Mutating a nanobody against a Fusibacter 4-oxalocrotonate tautomerase domain-containing protein

The target was a 4-oxalocrotonate tautomerase domain-containing protein from Fusibacter: MPHIIIKGASEEHVKEISKTLVKPMAEIIKCPEDHITIEYLPTVFYQNGVAGQGAYPFVSIQWFKRDETTCKQVSELFNAFFIQKKYAENAVIFTDLIPTYYFENGQHF

The starting binder was a nanobody of 115 residues: QVQLVESGGGLVQAGGSLRLSCAASGFTELPILEAWYRQAPGKEREWVAAIIVINGSTKYADSVKGRFTISRDNAKNTVYLQMNSLKPEDTAVYYCYVLYDDEYWGQGTQVTVSA

A model of the two together, with the target as the first chain:
Amino acid sequence: MPHIIIKGASEEHVKEISKTLVKPMAEIIKCPEDHITIEYLPTVFYQNGVAGQGAYPFVSIQWFKRDETTCKQVSELFNAFFIQKKYAENAVIFTDLIPTYYFENGQHF
Amino acid sequence: QVQLVESGGGLVQAGGSLRLSCAASGFTELPILEAWYRQAPGKEREWVAAIIVINGSTKYADSVKGRFTISRDNAKNTVYLQMNSLKPEDTAVYYCYVLYDDEYWGQGTQVTVSA
Repeated sequence: MPHIIIKGASEEHVKEISKTLVKPMAEIIKCPEDHITIEYLPTVFYQNGVAGQGAYPFVSIQWFKRDETTCKQVSELFNAFFIQKKYAENAVIFTDLIPTYYFENGQHF
Repeated sequence: QVQLVESGGGLVQAGGSLRLSCAASGFTELPILEAWYRQAPGKEREWVAAIIVINGSTKYADSVKGRFTISRDNAKNTVYLQMNSLKPEDTAVYYCYVLYDDEYWGQGTQVTVSA
């Protein structure tokens, strides 16, 4: 159940990610497409005390653990997208979910 | 206008080889990902191989790993599928897929592997 939160990219680009990256990502992860959730998180970045336009795409992925090869391939897919959109840098991070602490409708895995 | 032109399909005996090509045009930037899918009669379309264009990173379905190789020629904007050690179960229509600003699909090319 990958949960994906994106900061520092435009809402228009997050919308495009939800339309175009989910299929190839689901194939990389080996999960159903409808298990992948995409959230846009509008964020103000600060540098040296100044609210700036120095934002960069920061992708947080919470999922049940995958191997390093899968992490690399998912990060490469996002990197290819952001380079195409002319972002100078991006970051993708992965956080492993613990099944007994993940509850859907009051029941854990 | 984005155009994909597939070629290289045909009839081959088991154990033989084929090379599929997909020439792409109409892009002003590099695509994100290029892939091959296949569909056997009465089955759902399945992924076969993919390449991330900017760095050449590849991934394969388990059923073809070690036998098939995806590659691209950047100068010709063409993606290839080298298919070796072909089996009758590889018989399918093979589709070129390009992820750019939307999904683009080729018309398909028939591959038939006889026993």

The site was a largely helical surface, formed by target residues Thr20 to Lys30 and Gln73 to Lys86. The nanobody's Ile32, in CDR1, lay against target Ala80, Phe81 and Gln84, while its framework residues Tyr37 and Trp47 met target Glu27. CDR2 covered the area around target Glu76, and CDR3 reached target Thr20 and Gln84. Numbering runs sequentially along each chain, without an antibody scheme.

Every structure and effect described here was predicted by computation, and none was checked in the laboratory. Each step mutated the current lead, meaning the best nanobody so far.

1. With p.Asn55Asp/p.Ser57Thr/p.Tyr100Arg, the nanobody was predicted to bind more weakly. Its Asn55 and Ser57, in CDR2, had hydrogen-bonded to target Glu76, and the backbone of its Tyr100, in CDR3, to target Gln84. The variant could not be placed reliably, so its contacts were unknown. An aspartate beside Glu76 might have been repelled, but that mutation was not tested alone.

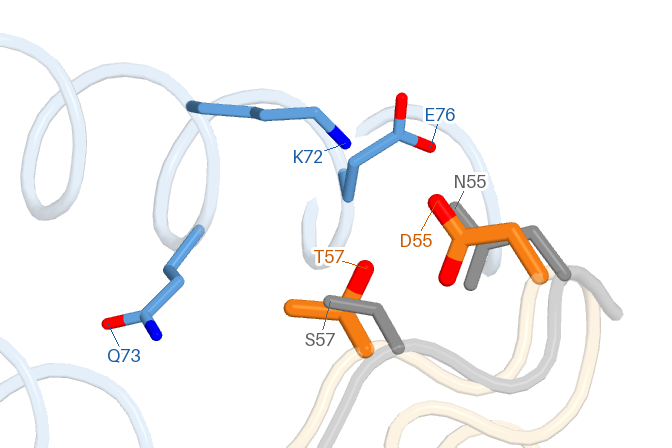
Binder p.Asn55Asp/p.Ser57Thr, with old side chains in gray, new ones in orange, and target Lys72, Gln73 and Glu76 in blue. Here and below, any dashes link polar atoms that lie close in one sampled model; only those that persist from model to model count as bonds in the text.

2. The CDR2 pair p.Ile52Leu/p.Ile54Leu gave a predicted loss. Binder Ile52 had rested against target Glu76 and Leu77, and binder Ile54 against target Ala80. Leucine keeps the size and hydrophobicity of isoleucine but branches farther from the backbone, so shape may have mattered, although no dependable structure emerged to show how.

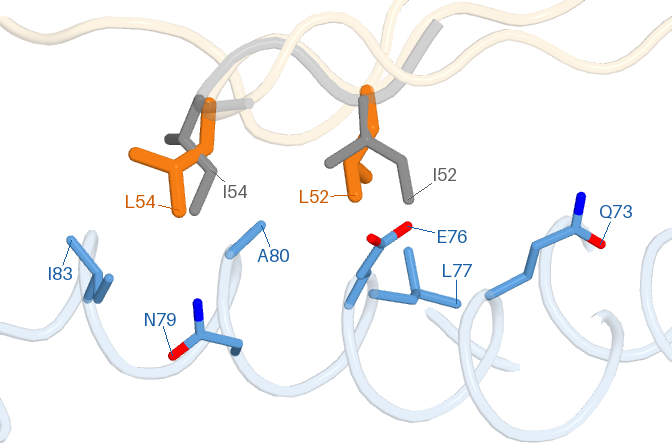
Binder p.Ile52Leu/p.Ile54Leu beside target Glu76, Leu77 and Ala80.

3. In CDR3, p.Asp101Glu/p.Asp102Asn was predicted to destabilize the complex. Both binder aspartates had only grazed target Thr20, with Asp101 also near target Glu16. One mutation lengthened an acid and the other removed a charge. The new arrangement was uncertain, and such marginal contacts did not explain the result.

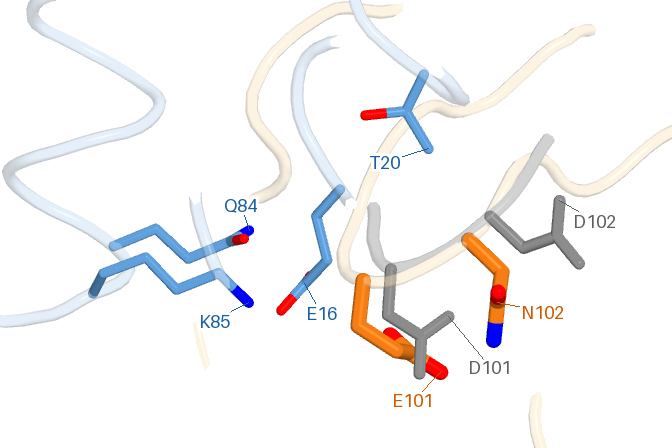
Binder p.Asp101Glu/p.Asp102Asn with target Glu16, Thr20, Gln84 and Lys85.

4. Weaker binding was predicted for p.Ile32Leu/p.Tyr100Asp. The first mutation reshaped the side chain facing target Ala80, Phe81 and Gln84. The second put another acid into an already acidic CDR3, where the backbone had bonded to target Gln84. Either could have been responsible, and the variant's position on the target remained unresolved.

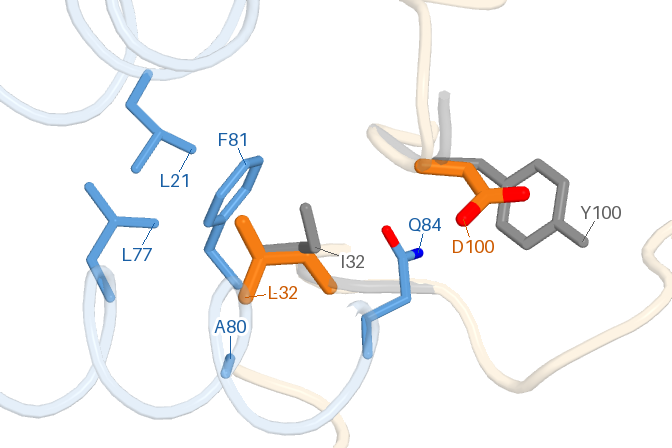
Binder p.Ile32Leu/p.Tyr100Asp, overlaid on the earlier pose, near target Ala80, Phe81 and Gln84.

5. The combination p.Pro31Leu/p.Asp101Glu/p.Asp102Glu brought a predicted loss, leaving the starting design as the current lead. Binder Pro31 had just brushed target Gln84, and the two aspartates were similarly peripheral. Removing proline may have loosened CDR1, but there was no trustworthy model of the complex to support that idea.

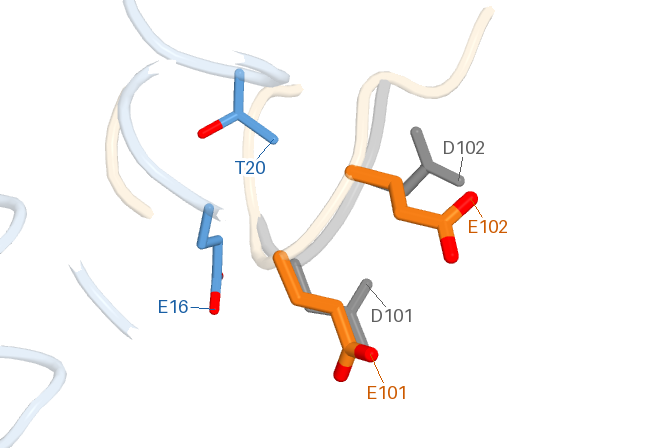
Binder p.Asp101Glu/p.Asp102Glu, overlaid on the earlier pose, near target Glu16 and Thr20.

6. With p.Leu33Tyr/p.Ile54Leu, the nanobody was predicted to bind much more tightly, and it became the current lead. In CDR1, Leu33 had scarcely reached target Pro24 and Leu77, whereas Tyr33 packed against both. Binder Leu54 kept the contact with target Ala80. Binder Ile52, Asn55 and Tyr97 gained packing against target Gln73, Glu76 and Lys23, respectively, while binder Leu30 lost its backbone hydrogen bond to target Gln84. The larger ring plausibly filled space between the two helices, though the mutations were not separated.

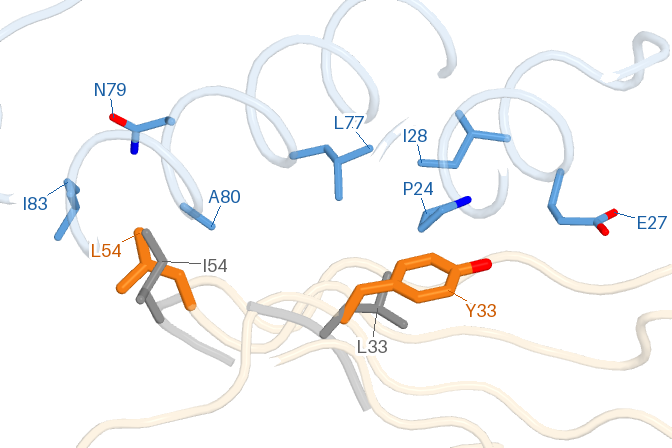
Binder p.Leu33Tyr/p.Ile54Leu with target Pro24, Ile28, Leu77 and Ala80.

7. In CDR2, p.Ile52Leu/p.Val53Pro was predicted to stabilize the complex and was carried forward. Binder Leu52 still met target Gln73 and Glu76 but exchanged Leu77 for Ile28. Binder Tyr33 also reached Ile28, binder Leu54 reached Glu76, and binder Lys59 traded packing on Gln73 for a hydrogen bond to target Thr70. Binder Ser57 lost its bond to Glu76. Position 53 had no lasting contact before or after, so proline may have acted through loop shape. The two leucines of step 2 were now both present, suggesting that their effect depended on their neighbors.

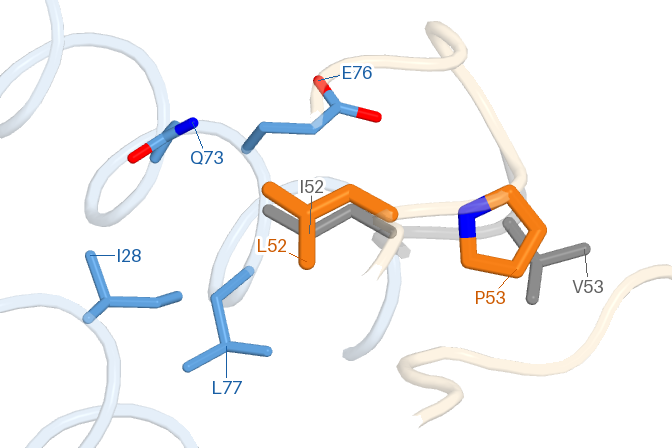
Binder p.Ile52Leu/p.Val53Pro beside target Ile28, Gln73, Glu76 and Leu77.

8. A predicted loss followed p.Leu54Phe/p.Lys59Tyr/p.Glu103Tyr. Binder Phe54 kept target Ala80 but shifted from Glu76 to Ile83. Binder Tyr59 gave up lysine's hydrogen bonds to target Thr70 and the Ile28 backbone, instead lying against Gln73 and bonding to Glu76. Position 103 in CDR3 stayed peripheral. Binder Tyr33 and Leu52 both lost target Ile28, which may have outweighed additions such as a salt bridge from binder Asp102 to target Lys19.

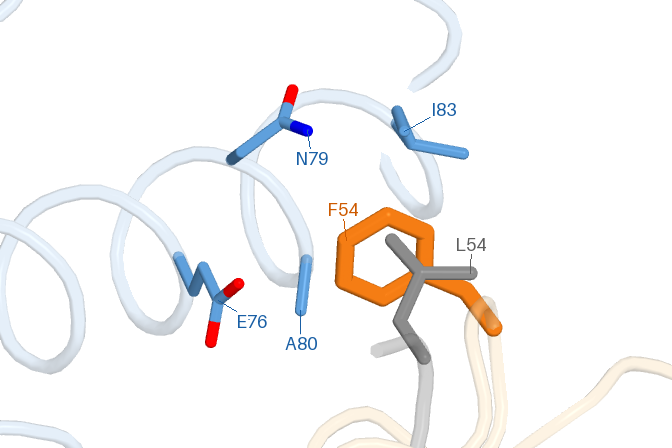
Binder p.Leu54Phe with target Glu76, Asn79, Ala80 and Ile83.

9. The pair p.Ile32Arg/p.Tyr100Leu was predicted to destabilize the complex greatly. No reliable binding geometry was found. Binder Ile32 had covered target Ala80 and Phe81, a nonpolar patch where burying arginine's charge would probably be costly. Leucine at binder position 100 could in principle keep the backbone bond to target Gln84, but losing the ring may also have contributed.

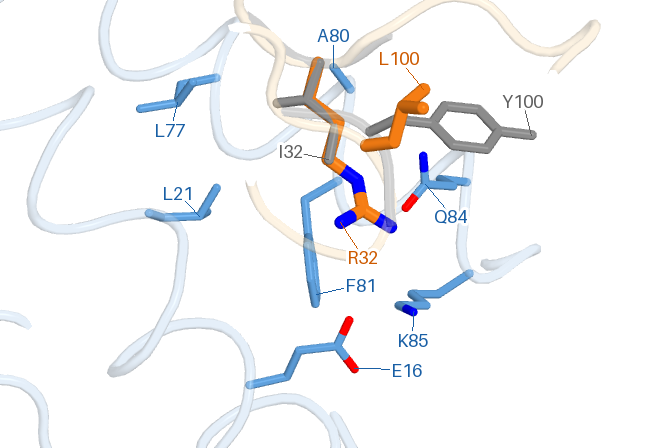
Binder p.Ile32Arg/p.Tyr100Leu, overlaid on the earlier pose, near target Leu21, Ala80, Phe81 and Gln84.

10. For p.Tyr33Met/p.Leu54Val, the prediction was much weaker binding. Binder Met33 retained target Pro24 but lost Ile28 and Leu77, and the shorter Val54 touched target Ala80 and Ile83 while losing Glu76. Binder Leu52 and Asn55 lost packing too, although the earlier hydrogen bonds of binder Leu30 and Ser57 returned. As in step 6, the result was consistent with a benefit from spanning both helices, but again positions 33 and 54 changed together.

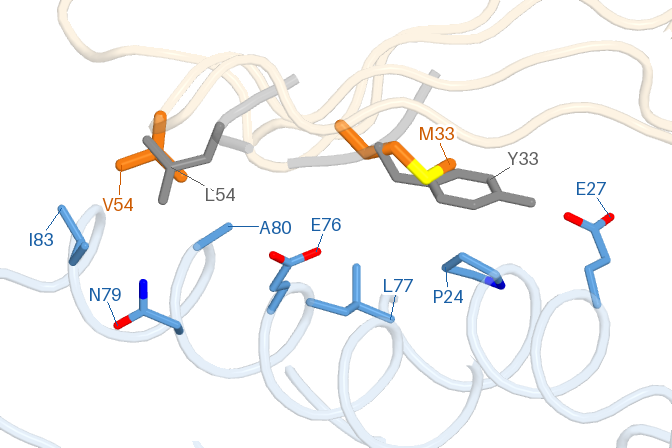
Binder p.Tyr33Met/p.Leu54Val beside target Pro24, Glu76, Leu77, Ala80 and Ile83.

11. The combination p.Glu29Asp/p.Asn55Ser/p.Leu99Val produced a predicted gain and became the current lead. Where binder Asn55 had leaned on target Glu76, Ser55 hydrogen-bonded to it through both backbone and side chain. In CDR3, Val99 kept the contact with target Thr20, while in CDR1, Asp29 lost the salt bridge to target Lys86. Binder Ile32 shifted from target Gln84 to Leu21, binder Ser57 bonded to target Gln73, and binder Trp105 met target Lys23. These additions apparently outweighed the losses, which included binder Tyr33's contact with target Ile28 and binder Lys59's bond to target Thr70.

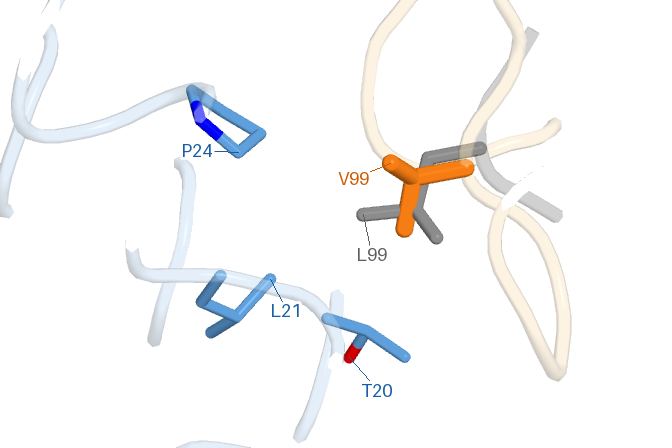
Binder p.Leu99Val with target Thr20, Leu21 and Pro24.

12. In CDR3, p.Tyr97Trp/p.Asp102Glu led to a large predicted loss. Binder Trp97 kept target Lys23 and added Pro24, while binder Glu102 remained at the fringe of target Thr20. Binder Ile32 and Tyr33 gained contacts, but binder Trp105 left Lys23 and binder Lys59 lost its bond to the target Ile28 backbone. The bulkier ring may have displaced its neighbors, though the contacts did not explain the size of the effect.

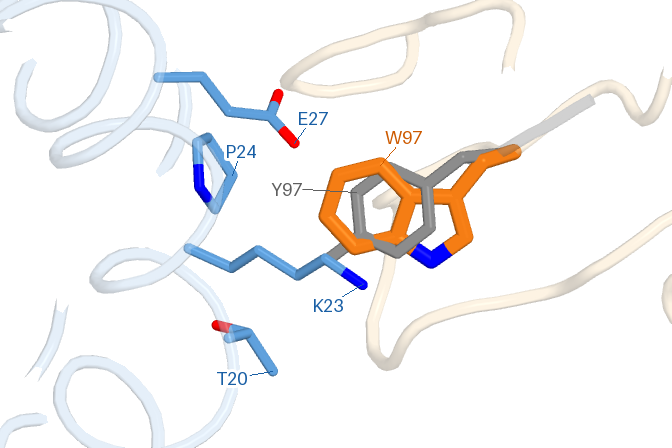
Binder p.Tyr97Trp beside target Thr20, Lys23, Pro24 and Glu27.

13. The nanobody carrying p.Ile32Met/p.Tyr97Ile was predicted to bind far more weakly. Its Met32 still lay against target Leu21, Ala80 and Phe81, but missed Leu77, which isoleucine reached in the current lead. Binder Ile97 made no persistent contact, and binder Trp105 also came off target Lys23. Extra contacts from binder Tyr33 and Leu52 did not compensate. Uncovering the lysine's hydrocarbon stem and putting a flexible chain at position 32 were both plausible costs.

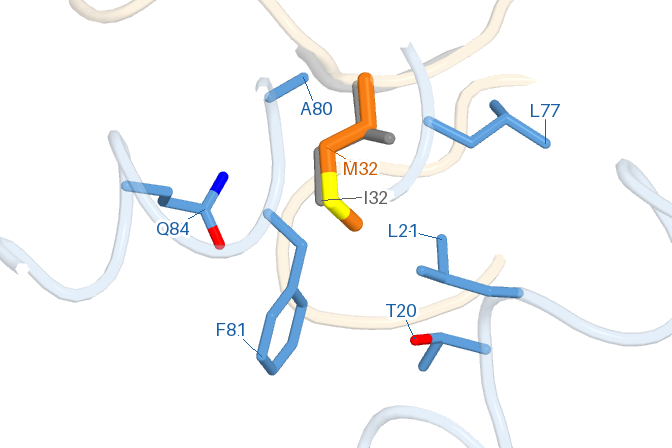
Binder p.Ile32Met with target Leu21, Leu77, Ala80 and Phe81.

14. Introducing p.Pro53Lys/p.Tyr97Asp was predicted to destabilize the complex severely. Binder Pro53 had hardly touched target Glu76, and binder Tyr97 had rested on target Lys23. Both new charges looked complementary, yet the variant found no convincing placement. Proline's rigidity or tyrosine's broad face may have been worth more than an exposed charge pair.

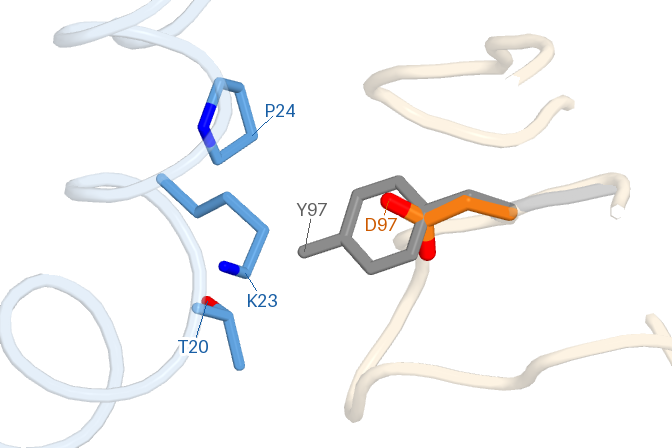
Binder p.Tyr97Asp, overlaid on the earlier pose, near target Thr20, Lys23 and Pro24.

15. With p.Leu52Gln/p.Asp101Glu came a large predicted loss. Binder Gln52 preserved the packing against target Gln73 and Glu76 and added a hydrogen bond to the Gln73 backbone, while binder Glu101 stayed marginal. Binder Tyr37 lost its packing on target Glu27, and binder Lys59 its bond to target Ile28. The new hydrogen bond may not have repaid the cost of taking an amide out of water.

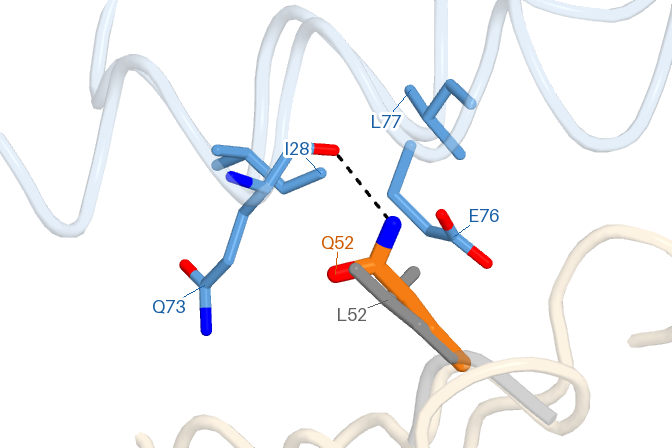
Binder p.Leu52Gln beside target Ile28, Gln73, Glu76 and Leu77.

16. The triple mutation p.Ile32Pro/p.Tyr33Arg/p.Leu52Glu was predicted to make binding much weaker. The new contacts could not be established. Binder Ile32 and Tyr33 had together covered target Leu21, Pro24, Leu77, Ala80 and Phe81. Proline could have distorted CDR1, arginine brought charge to that nonpolar surface, and binder Glu52 risked repulsion from target Glu76.

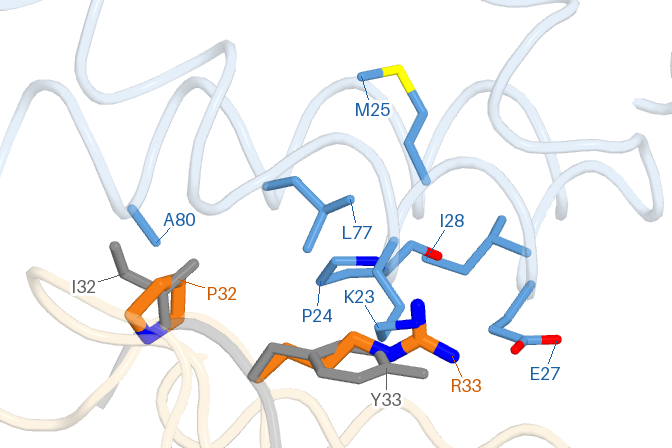
Binder p.Ile32Pro/p.Tyr33Arg, overlaid on the earlier pose, near target Pro24, Glu27, Leu77 and Ala80.

17. For p.Leu54Asp/p.Tyr97Trp/p.Glu103Lys, the predicted loss was large, and the binding geometry was left undefined. Binder Leu54 had packed against target Glu76 and Ala80, with a backbone bond to Glu76, so aspartate probably set like charges together. Binder Trp97 replaced the tyrosine on target Lys23, as in step 12, and binder Lys103 put a positive charge near that same lysine.

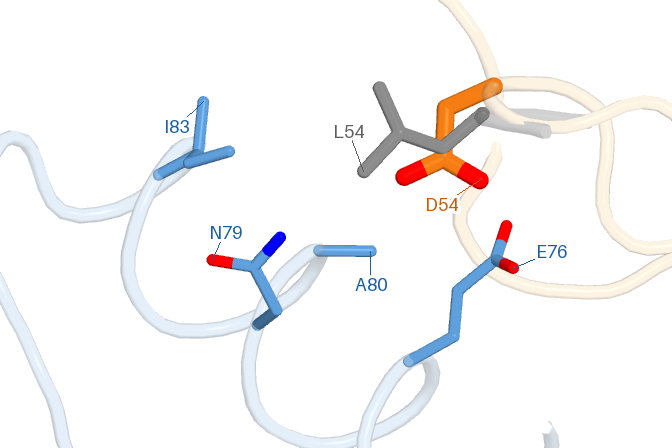
Binder p.Leu54Asp, overlaid on the earlier pose, near target Glu76, Asn79, Ala80 and Ile83.

The best design overall came from step 11 and carried p.Glu29Asp/p.Leu33Tyr/p.Ile52Leu/p.Val53Pro/p.Ile54Leu/p.Asn55Ser/p.Leu99Val. It was predicted to bind much more tightly than the start, with a confidently modelled interface.

Its sequence was: QVQLVESGGGLVQAGGSLRLSCAASGFTDLPIYEAWYRQAPGKEREWVAAILPLSGSTKYADSVKGRFTISRDNAKNTVYLQMNSLKPEDTAVYYCYVVYDDEYWGQGTQVTVSA

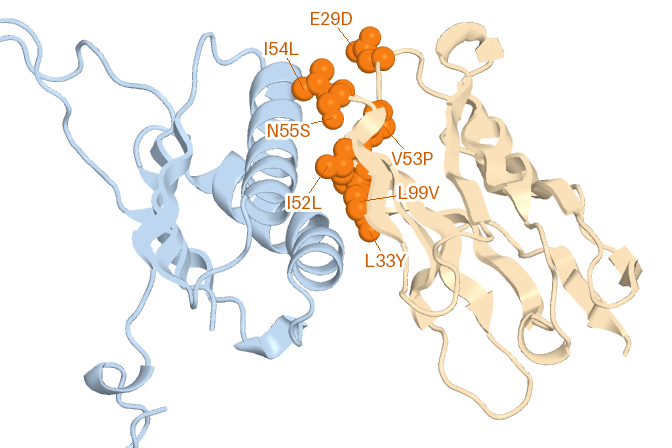
The whole final complex, with the target in pale blue, the binder in pale orange, and side chains that differ from the start as orange spheres.

At the center of this site, the predictions favored nonpolar coverage of both helices: a branched Ile32 against target Leu21, Leu77, Ala80 and Phe81, and an aromatic Tyr33 across target Pro24 and Leu77. In CDR2, they favored leucines at 52 and 54, flanking Pro53 and lying along target Gln73, Glu76 and Ala80. Small polar side chains completed that edge, with binder Ser55 bonding to target Glu76, and binder Ser57 and the Thr58 backbone to target Gln73.

Around this center, the favored binder kept Tyr37 and Trp47 on target Glu27, Lys59 bonded to the backbone of target Ile28, and the rings of Tyr97 and Trp105 on target Lys23. Its compact Val99 met target Thr20, and its Tyr100 backbone bonded to target Gln84.

The predictions went against variants with charges at binder positions 32, 33, 52 or 54, glutamine at 52, or replacements for Tyr97, and added contacts alone did not ensure a predicted gain. Because mutations always came in groups, these preferences applied to combinations more firmly than to any single residue.